# Fitting a minibinder to a PAC domain-containing protein

Let's begin with a tyrosine. It sits on a helix of our target, a PAC domain-containing protein, offering a ring to lean against and a hydroxyl for hydrogen bonding. An 86-residue minibinder reaches it from two helices. Every structure and change in binding we will see is a computer prediction, with nothing measured.

Here is the target: MLENISLEETLVGYYTWNIGQNLIYLDAVAARLREFSAEKAACGIPVEDFIAQIESGSRARVAKAVYNSLTNGVFYDQEYRIQLKSGGFRWLRTTGRVLLDSDQLPIMAMGTVRDVSAGKILLM

And the starting binder: DEKLVRELERLKREFRKRLKGVKSLAGFLQARIEFFRETHRVFRKYGVNPKNISKYIIIRFDLEEIMGRSEDKEELKELVELFEED

Backbone model:
Amino acid sequence: MLENISLEETLVGYYTWNIGQNLIYLDAVAARLREFSAEKAACGIPVEDFIAQIESGSRARVAKAVYNSLTNGVFYDQEYRIQLKSGGFRWLRTTGRVLLDSDQLPIMAMGTVRDVSAGKILLM
Amino acid sequence: DEKLVRELERLKREFRKRLKGVKSLAGFLQARIEFFRETHRVFRKYGVNPKNISKYIIIRFDLEEIMGRSEDKEELKELVELFEED
Repeated sequence: MLENISLEETLVGYYTWNIGQNLIYLDAVAARLREFSAEKAACGIPVEDFIAQIESGSRARVAKAVYNSLTNGVFYDQEYRIQLKSGGFRWLRTTGRVLLDSDQLPIMAMGTVRDVSAGKILLM
Repeated sequence: DEKLVRELERLKREFRKRLKGVKSLAGFLQARIEFFRETHRVFRKYGVNPKNISKYIIIRFDLEEIMGRSEDKEELKELVELFEED
């Protein structure tokens, strides 16, 4: 049953961000897409290391979108290019929603990450 | 009211101190998130709507102070400007 599987549908990673501790946990797919070791993905990665991967020129937009999502509860949906340690670039689409506590403080965020590089090539 | 103002001024001073240690755009983002969480918690403690924060404190960024310590100066300036547009 492989006939209708697109690359985007087979490469969905999941993340959870403990905002108070500033630790992002990745599943195996997300860790591979972002080139983090399984150990770091399990122990938690500070958001700074995620932002550092993003191609220069897009970091401010993405950082502000993260902040707006956390503080306004807006669904997060951003596409950006990351620079790979292995060489080259990868287009990622990252989505997420914030979890608020009873005082409306953002405590966690969770969502998906996908490799959307193939879609960029096909549309050209 | 007077206790609320004192707590918010303390948080503002701590935020500015934290900003002096910021070296990256991501560090600025994290400091901003923490300041939001801390002020929001104080507003809830005193039963005040956090959307009214401008009635109690005004935050201005000293771009020269922040950028003097940053390795990603252009990106940090862009982020600060996005925050100031709000």

That tyrosine is the target's Tyr67. The binder's second helix runs past it, spanning the target's surface from Arg59 and Glu48 to the Asp103–Pro106 loop, while its fourth helix follows the target from Ser56 to Tyr67. Each mutant is made from the best design so far, which we call the baseline.

## F36Y/E75D

We build F36Y/E75D from the starting design, and it is predicted to be the stronger binder. In the fourth helix, the shorter Asp75 keeps the salt bridge to the target's Arg59 and adds hydrogen bonds to Ser56 and the Gly57 backbone. In the second, Tyr36 still meets the target's Tyr67 and Thr71, though it leaves Pro106. The new hydrogen bonds are a plausible explanation, but either edit could contribute. Both enter the baseline.

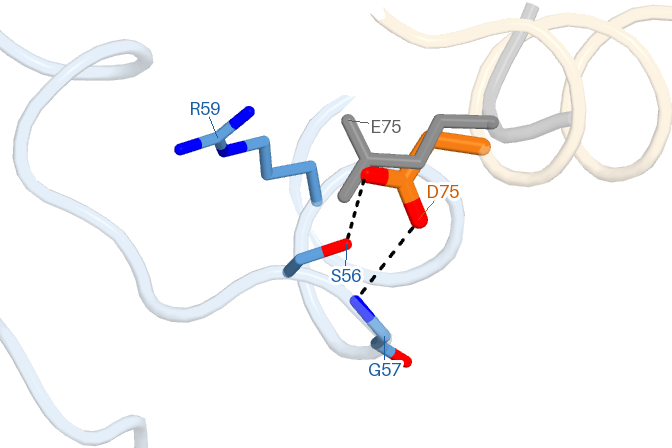
E75D beside the target's Ser56, Gly57 and Arg59, with the old side chain gray, the new one orange and target residues blue. Throughout, dashed lines are the polar contacts of just the one model drawn; the text goes by what most predictions agree on, which may be fewer bonds.

## R44N/L79M

R44N/L79M shows sharply reduced predicted binding. In the baseline, Arg44 pairs with the target's Asp103, and Leu79 nestles against its Ala60, Ala63 and Lys64. Asparagine removes a charge and methionine is more flexible than leucine, but the mutant cannot be placed reliably, so the cause stays open.

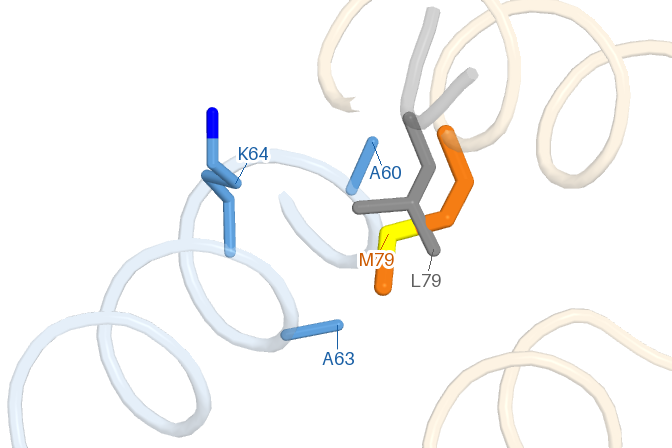
L79M with the target's Ala60, Ala63 and Lys64.

## Q30R/R32Y

After Q30R/R32Y, modelled binding deteriorates badly. The binder's Gln30 was hydrogen bonded to the target's Asn22, and its Arg32 both lay against Tyr67 and hydrogen bonded to it. A rigid ring may struggle to do both jobs, though we have no trustworthy complex to inspect.

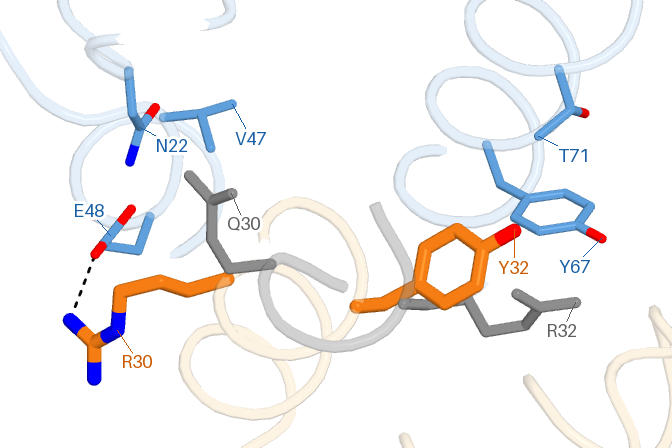
Q30R and R32Y among the target's Asn22, Val47, Glu48, Tyr67 and Thr71.

## R32H/E78A

With R32H/E78A, the predicted hold is looser. The binder's His32 still rests on the target's Tyr67 but loses the hydrogen bond, perhaps for lack of reach, while Ala78 only grazes the target's Ala60, which glutamate covered. A new bond from the binder's Tyr36 to the target's Thr71 backbone apparently cannot compensate.

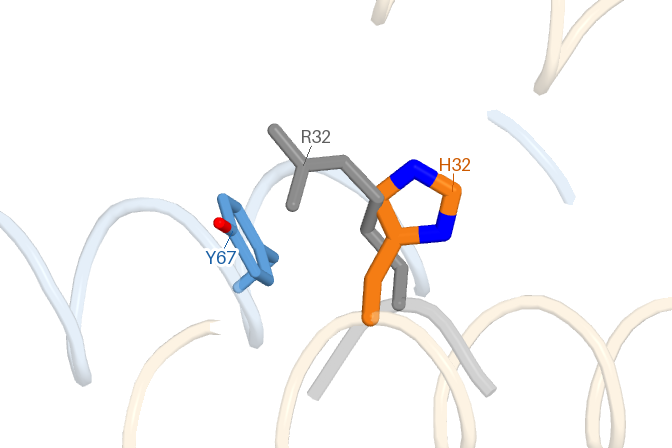
R32H next to the target's Tyr67.

## L29E/D75E

L29E/D75E severely undermines the computed interaction, and no dependable arrangement emerges. The binder already had glutamate at 75 when we started, so suspicion falls on position 29. There, leucine lay against the target's Ala63 and Tyr67, a nonpolar patch where burying a carboxylate should be costly.

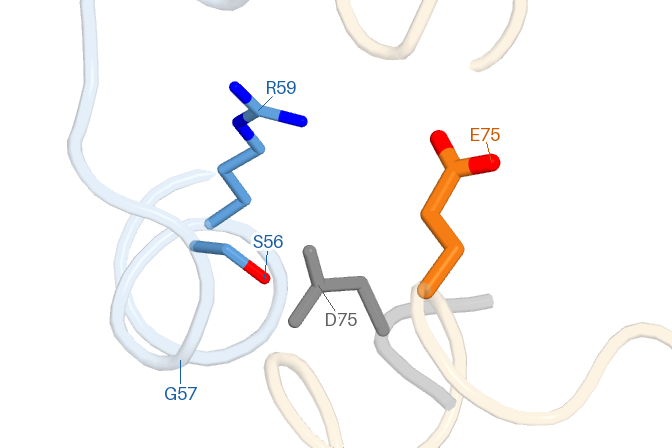
D75E, laid onto the earlier design's pose, with the target's Ser56, Gly57 and Arg59.

## L25V/R32F

In L25V/R32F, predicted recognition is far poorer than in the baseline. The binder's Leu25 reached the target's Ile51, Arg59, Ala60 and Ala63; the shorter valine reaches only Arg59. Phe32 meets the target's Tyr67 and Thr71 but cannot hydrogen bond. The binder's Leu29 and Tyr36 also leave Tyr67, and its Arg37 loses a bond to the target's Pro106 backbone, suggesting that the second helix sits differently.

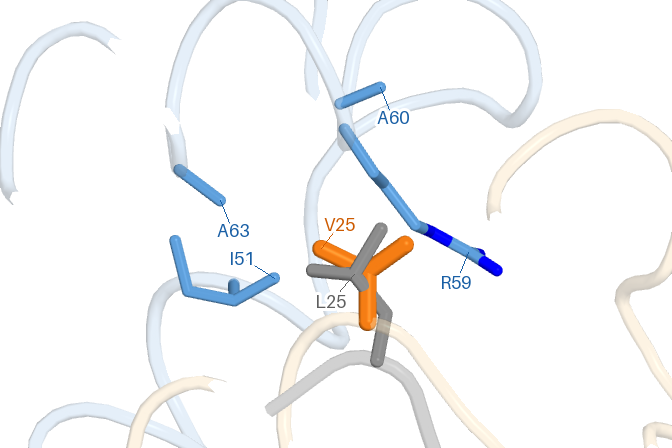
L25V facing the target's Ile51, Arg59, Ala60 and Ala63.

## K3E/R44I

From the same baseline we make K3E/R44I, and it is expected to bind more strongly. The binder's position 3 has no lasting contact either way. Ile44 gives up the salt bridge to the target's Asp103 but stays against that residue, so the charge pair appears dispensable. Meanwhile, the binder's Ile33 meets the target's Trp17 and its Arg37 meets Leu105, while its Leu25 and Leu29 shed contacts. This exchange doesn't clearly explain the gain. Both edits go forward.

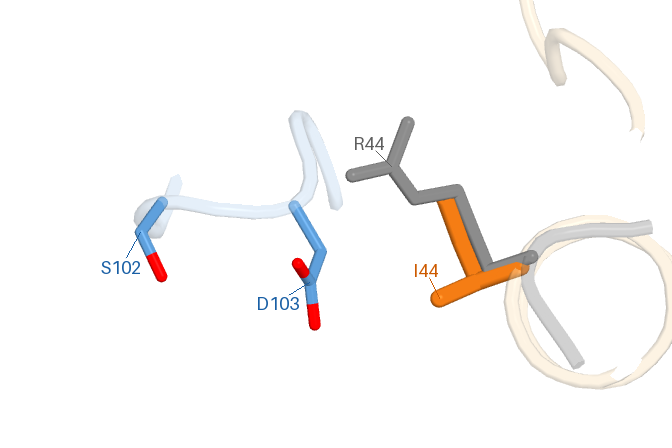
R44I beside the target's Ser102 and Asp103.

## D75W/L82E

D75W/L82E shows a steep fall in predicted binding, and its position on the target is uncertain. Tryptophan cannot reproduce Asp75's salt bridge to the target's Arg59, and glutamate puts a charge where Leu82 covered the target's Ala60 and Lys64. Either could unsettle the binder's fourth helix.

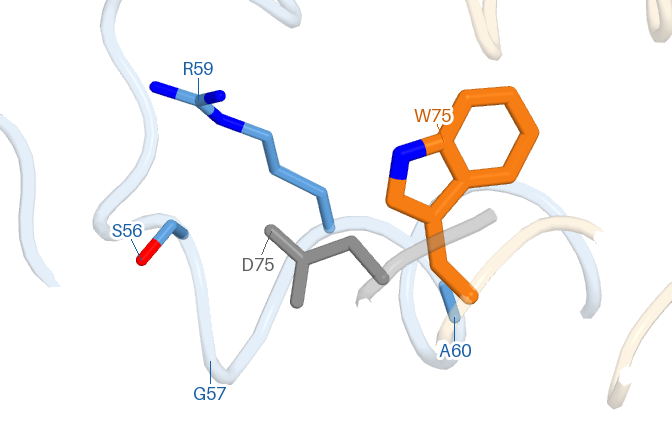
D75W with the target's Ser56, Gly57, Arg59 and Ala60.

## Q30T/D86Q

Computed binding weakens after Q30T/D86Q. The binder's Thr30 hydrogen bonds to the target's Glu48 but no longer reaches Asn22. At the binder's tail, neutral Gln86 forfeits the salt bridge to the target's Lys64, and Asp75's bridge to Arg59 disappears too. Those lost charge pairs may outweigh the new bond.

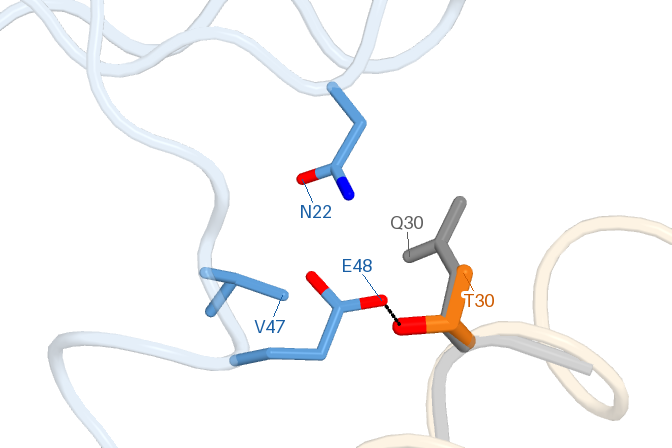
Q30T near the target's Asn22, Val47 and Glu48.

## E34D/Y36F

E34D/Y36F loosens the modelled grip. The binder's Glu34 only brushed the target's Ile19 and Gly20, and the shorter aspartate loses steady contact. Phe36 meets the target's Tyr67, Thr71 and Pro106, just as Tyr36 does in this baseline, so the contacts explain little. The missing hydroxyl could matter, as could aspartate's lower helix propensity.

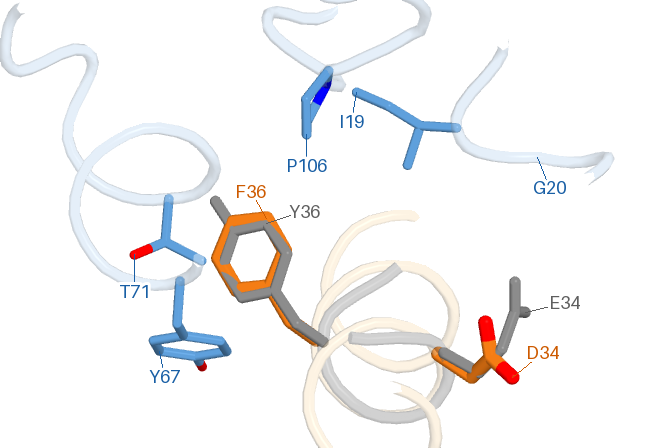
E34D and Y36F with the target's Ile19, Gly20, Tyr67, Thr71 and Pro106.

## R37K/L82V

R37K/L82V greatly weakens the predicted interaction, conservative as both edits look. Lys37 keeps the charge and the contact with the target's Leu105, but loses arginine's hydrogen bond to the Pro106 backbone. Val82 still meets the target's Lys64 but falls short of Ala60. The binder's Ile33 also leaves the target's Trp17. Side-chain reach and shape seem to matter here.

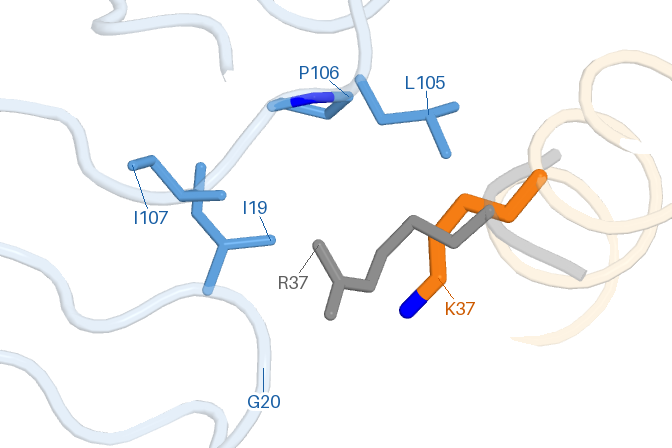
R37K with the target's Ile19, Gly20, Leu105, Pro106 and Ile107.

## K51I/D72F

For K51I/D72F, predicted recognition falls far below the baseline, with no credible docking. Both edits lie in binder loops. Lys51 had no steady partner, whereas Asp72 formed a salt bridge with the target's Arg59. Losing that bridge is the likelier cause, although exposing greasy side chains could also hurt.

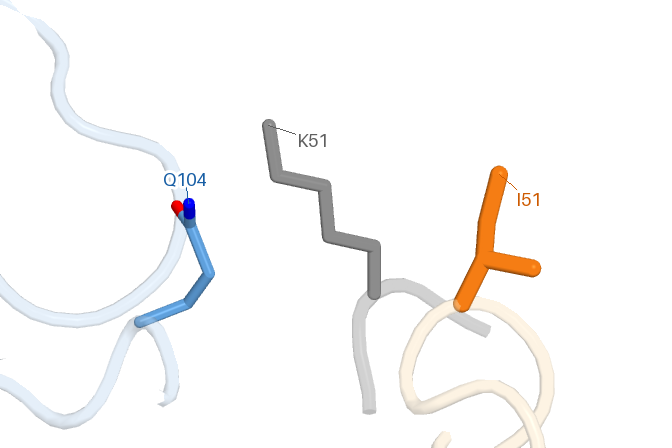
K51I, laid onto the earlier design's pose, with the target's Gln104.

## L25V/A26Y

Next comes L25V/A26Y, predicted to bind about as well as the baseline. The binder's Val25 loses the target's Ala60. Tyr26 keeps alanine's contacts with the target's Glu48 and Ile51, reaches Val47, and hydrogen bonds to Asn22 and Glu48. So there is room for a ring, whose gains may offset losses at 25 and elsewhere. We keep the baseline.

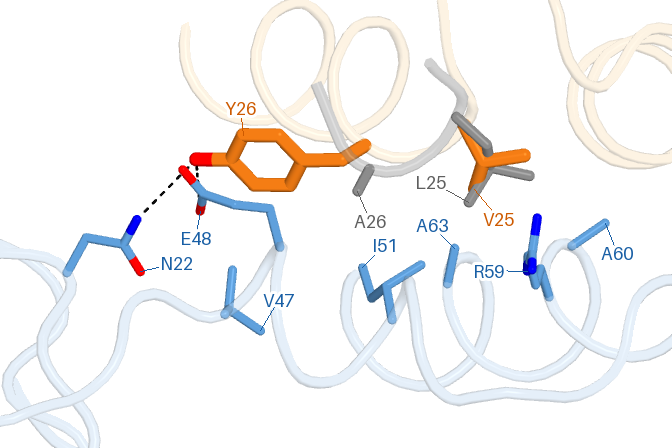
L25V and A26Y with the target's Asn22, Val47, Glu48, Ile51, Arg59, Ala60 and Ala63.

## G27E/Q30R

G27E/Q30R shows improved predicted binding. The binder's Arg30 lies against the target's Asn22 and Glu48, as glutamine did, while Glu27, like glycine, only skims Glu48. The binder's Arg37 now also reaches the target's Ile19. A positive charge near Glu48 may help, and replacing glycine may steady the helix. Both edits join the baseline, which suggests that R32Y was the problem in Q30R/R32Y.

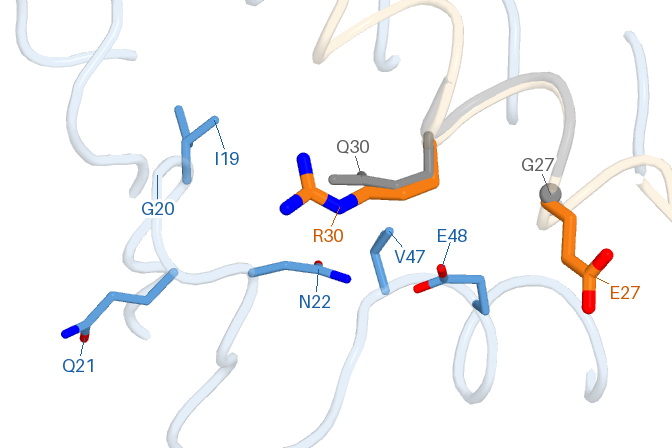
G27E and Q30R with the target's Ile19, Gly20, Gln21, Asn22, Val47 and Glu48.

## A26G/I59V

Modelled binding declines after A26G/I59V. Without its methyl group, the binder's position 26 scarcely meets the target's Glu48 and Ile51. The binder's loop residue 59 has no steady contact before or after. Further off, its Asp75 loses the hydrogen bonds to the target's Ser56 and Gly57.

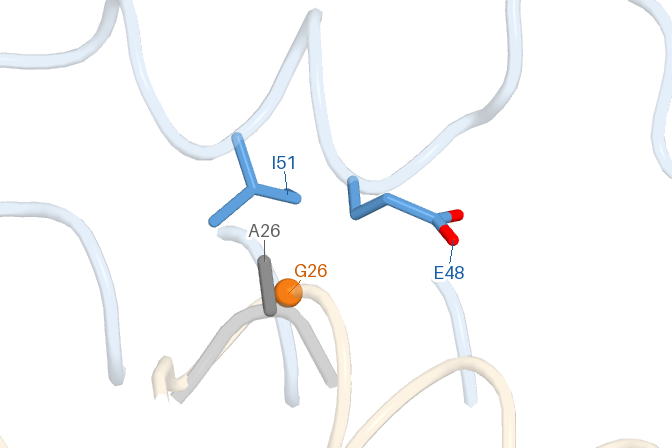
A26G opposite the target's Glu48 and Ile51.

## D1M/A26G

With D1M/A26G, the expected hold is looser. The binder's first residue makes no lasting contact, and Gly26 again pulls back from the target's Glu48 and Ile51. Two different partner edits with a similar outcome point toward the glycine, which probably costs both contact and helix stability.

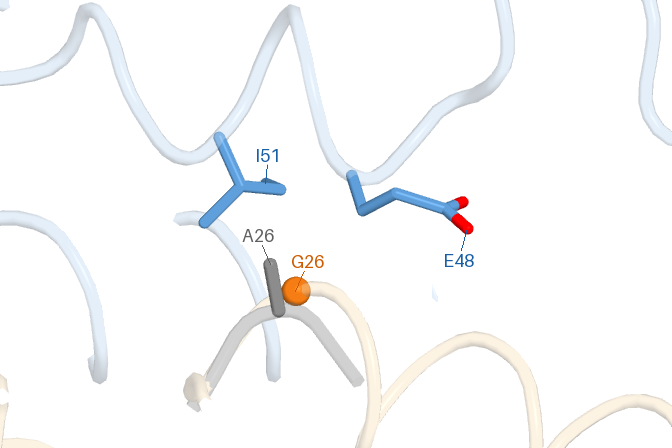
A26G with the target's Glu48 and Ile51.

## R32M/D72Y

R32M/D72Y heavily undermines the computed interaction. The binder's Met32 lies along the target's Tyr67 without a hydrogen bond. Tyr72 loses the salt bridge to the target's Arg59 and finds no other partner, while the binder's Asp75 loses its bonds to the target's Ser56 and Gly57. Polar anchors suffer in both places, so we cannot divide the blame.

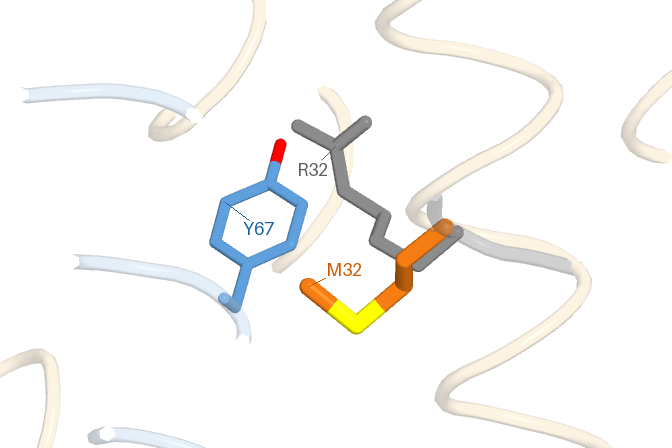
R32M alongside the target's Tyr67.

## A26G/D72Y

In A26G/D72Y, predicted recognition is much poorer than in the baseline. The binder's Gly26 again makes only glancing contact, Tyr72 abandons the target's Arg59, and Asp75 loses the same hydrogen bonds. The other A26G mutants suffer less, which implicates the loss of Asp72 in the extra damage.

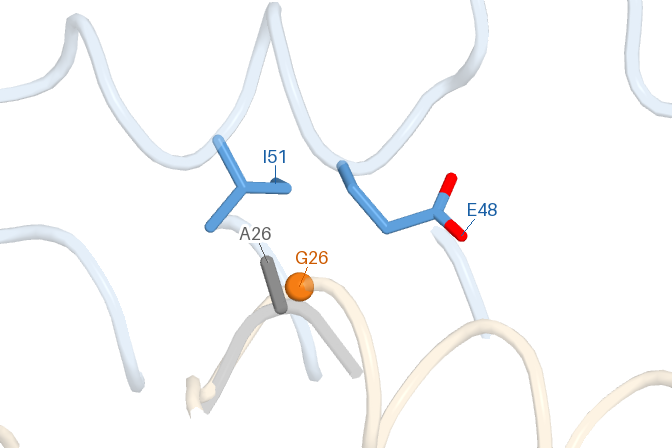
A26G beside the target's Glu48 and Ile51.

## What this target wants

The best design carries K3E/G27E/Q30R/F36Y/R44I/E75D. It has a confidently modelled interface and is predicted to bind far better than the start.

Its sequence is: DEELVRELERLKREFRKRLKGVKSLAEFLRARIEFYRETHRVFIKYGVNPKNISKYIIIRFDLEEIMGRSEDKEDLKELVELFEED

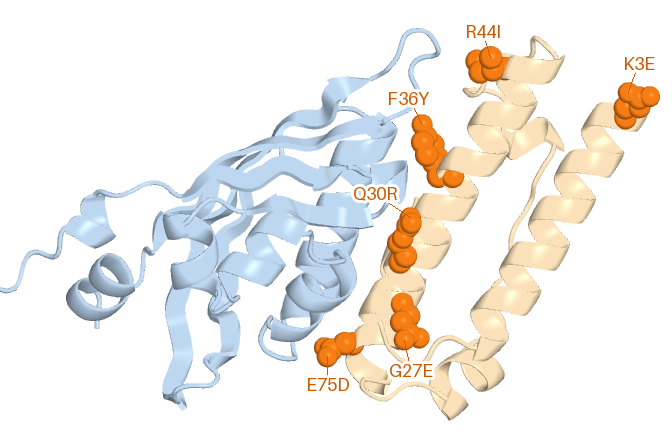
The final complex, with the target pale blue, the binder pale orange and side chains that differ from the start as orange spheres.

Because edits come in pairs, most preferences remain inferences. Let's return to the target's Tyr67. The predictions favor a binder with Arg32 lying against it and hydrogen bonding to it, and Tyr36 alongside. Every mutant replacing that arginine fares worse.

Around this center, they favor leucines at binder positions 29, 79 and 82 to cover the target's Ala60–Lys64 stretch. The binder's Leu25, Ile33 and Phe83 extend that nonpolar surface, although Val25 is tolerated alongside Tyr26. Position 26 seems to need at least an alanine.

At the edges, the predictions favor Asp72 and Asp75 facing the target's Arg59, Asp86 facing its Lys64, Arg30 near its Glu48, and Arg37 reaching its Pro106 backbone. Isoleucine serves at binder position 44 without a salt bridge.

They argue against glycine at 26, aromatic rings in place of the aspartates at 72 and 75, acids in place of the leucines at 29 and 82, and shortening side chains that must reach the target, as at 37 and 82.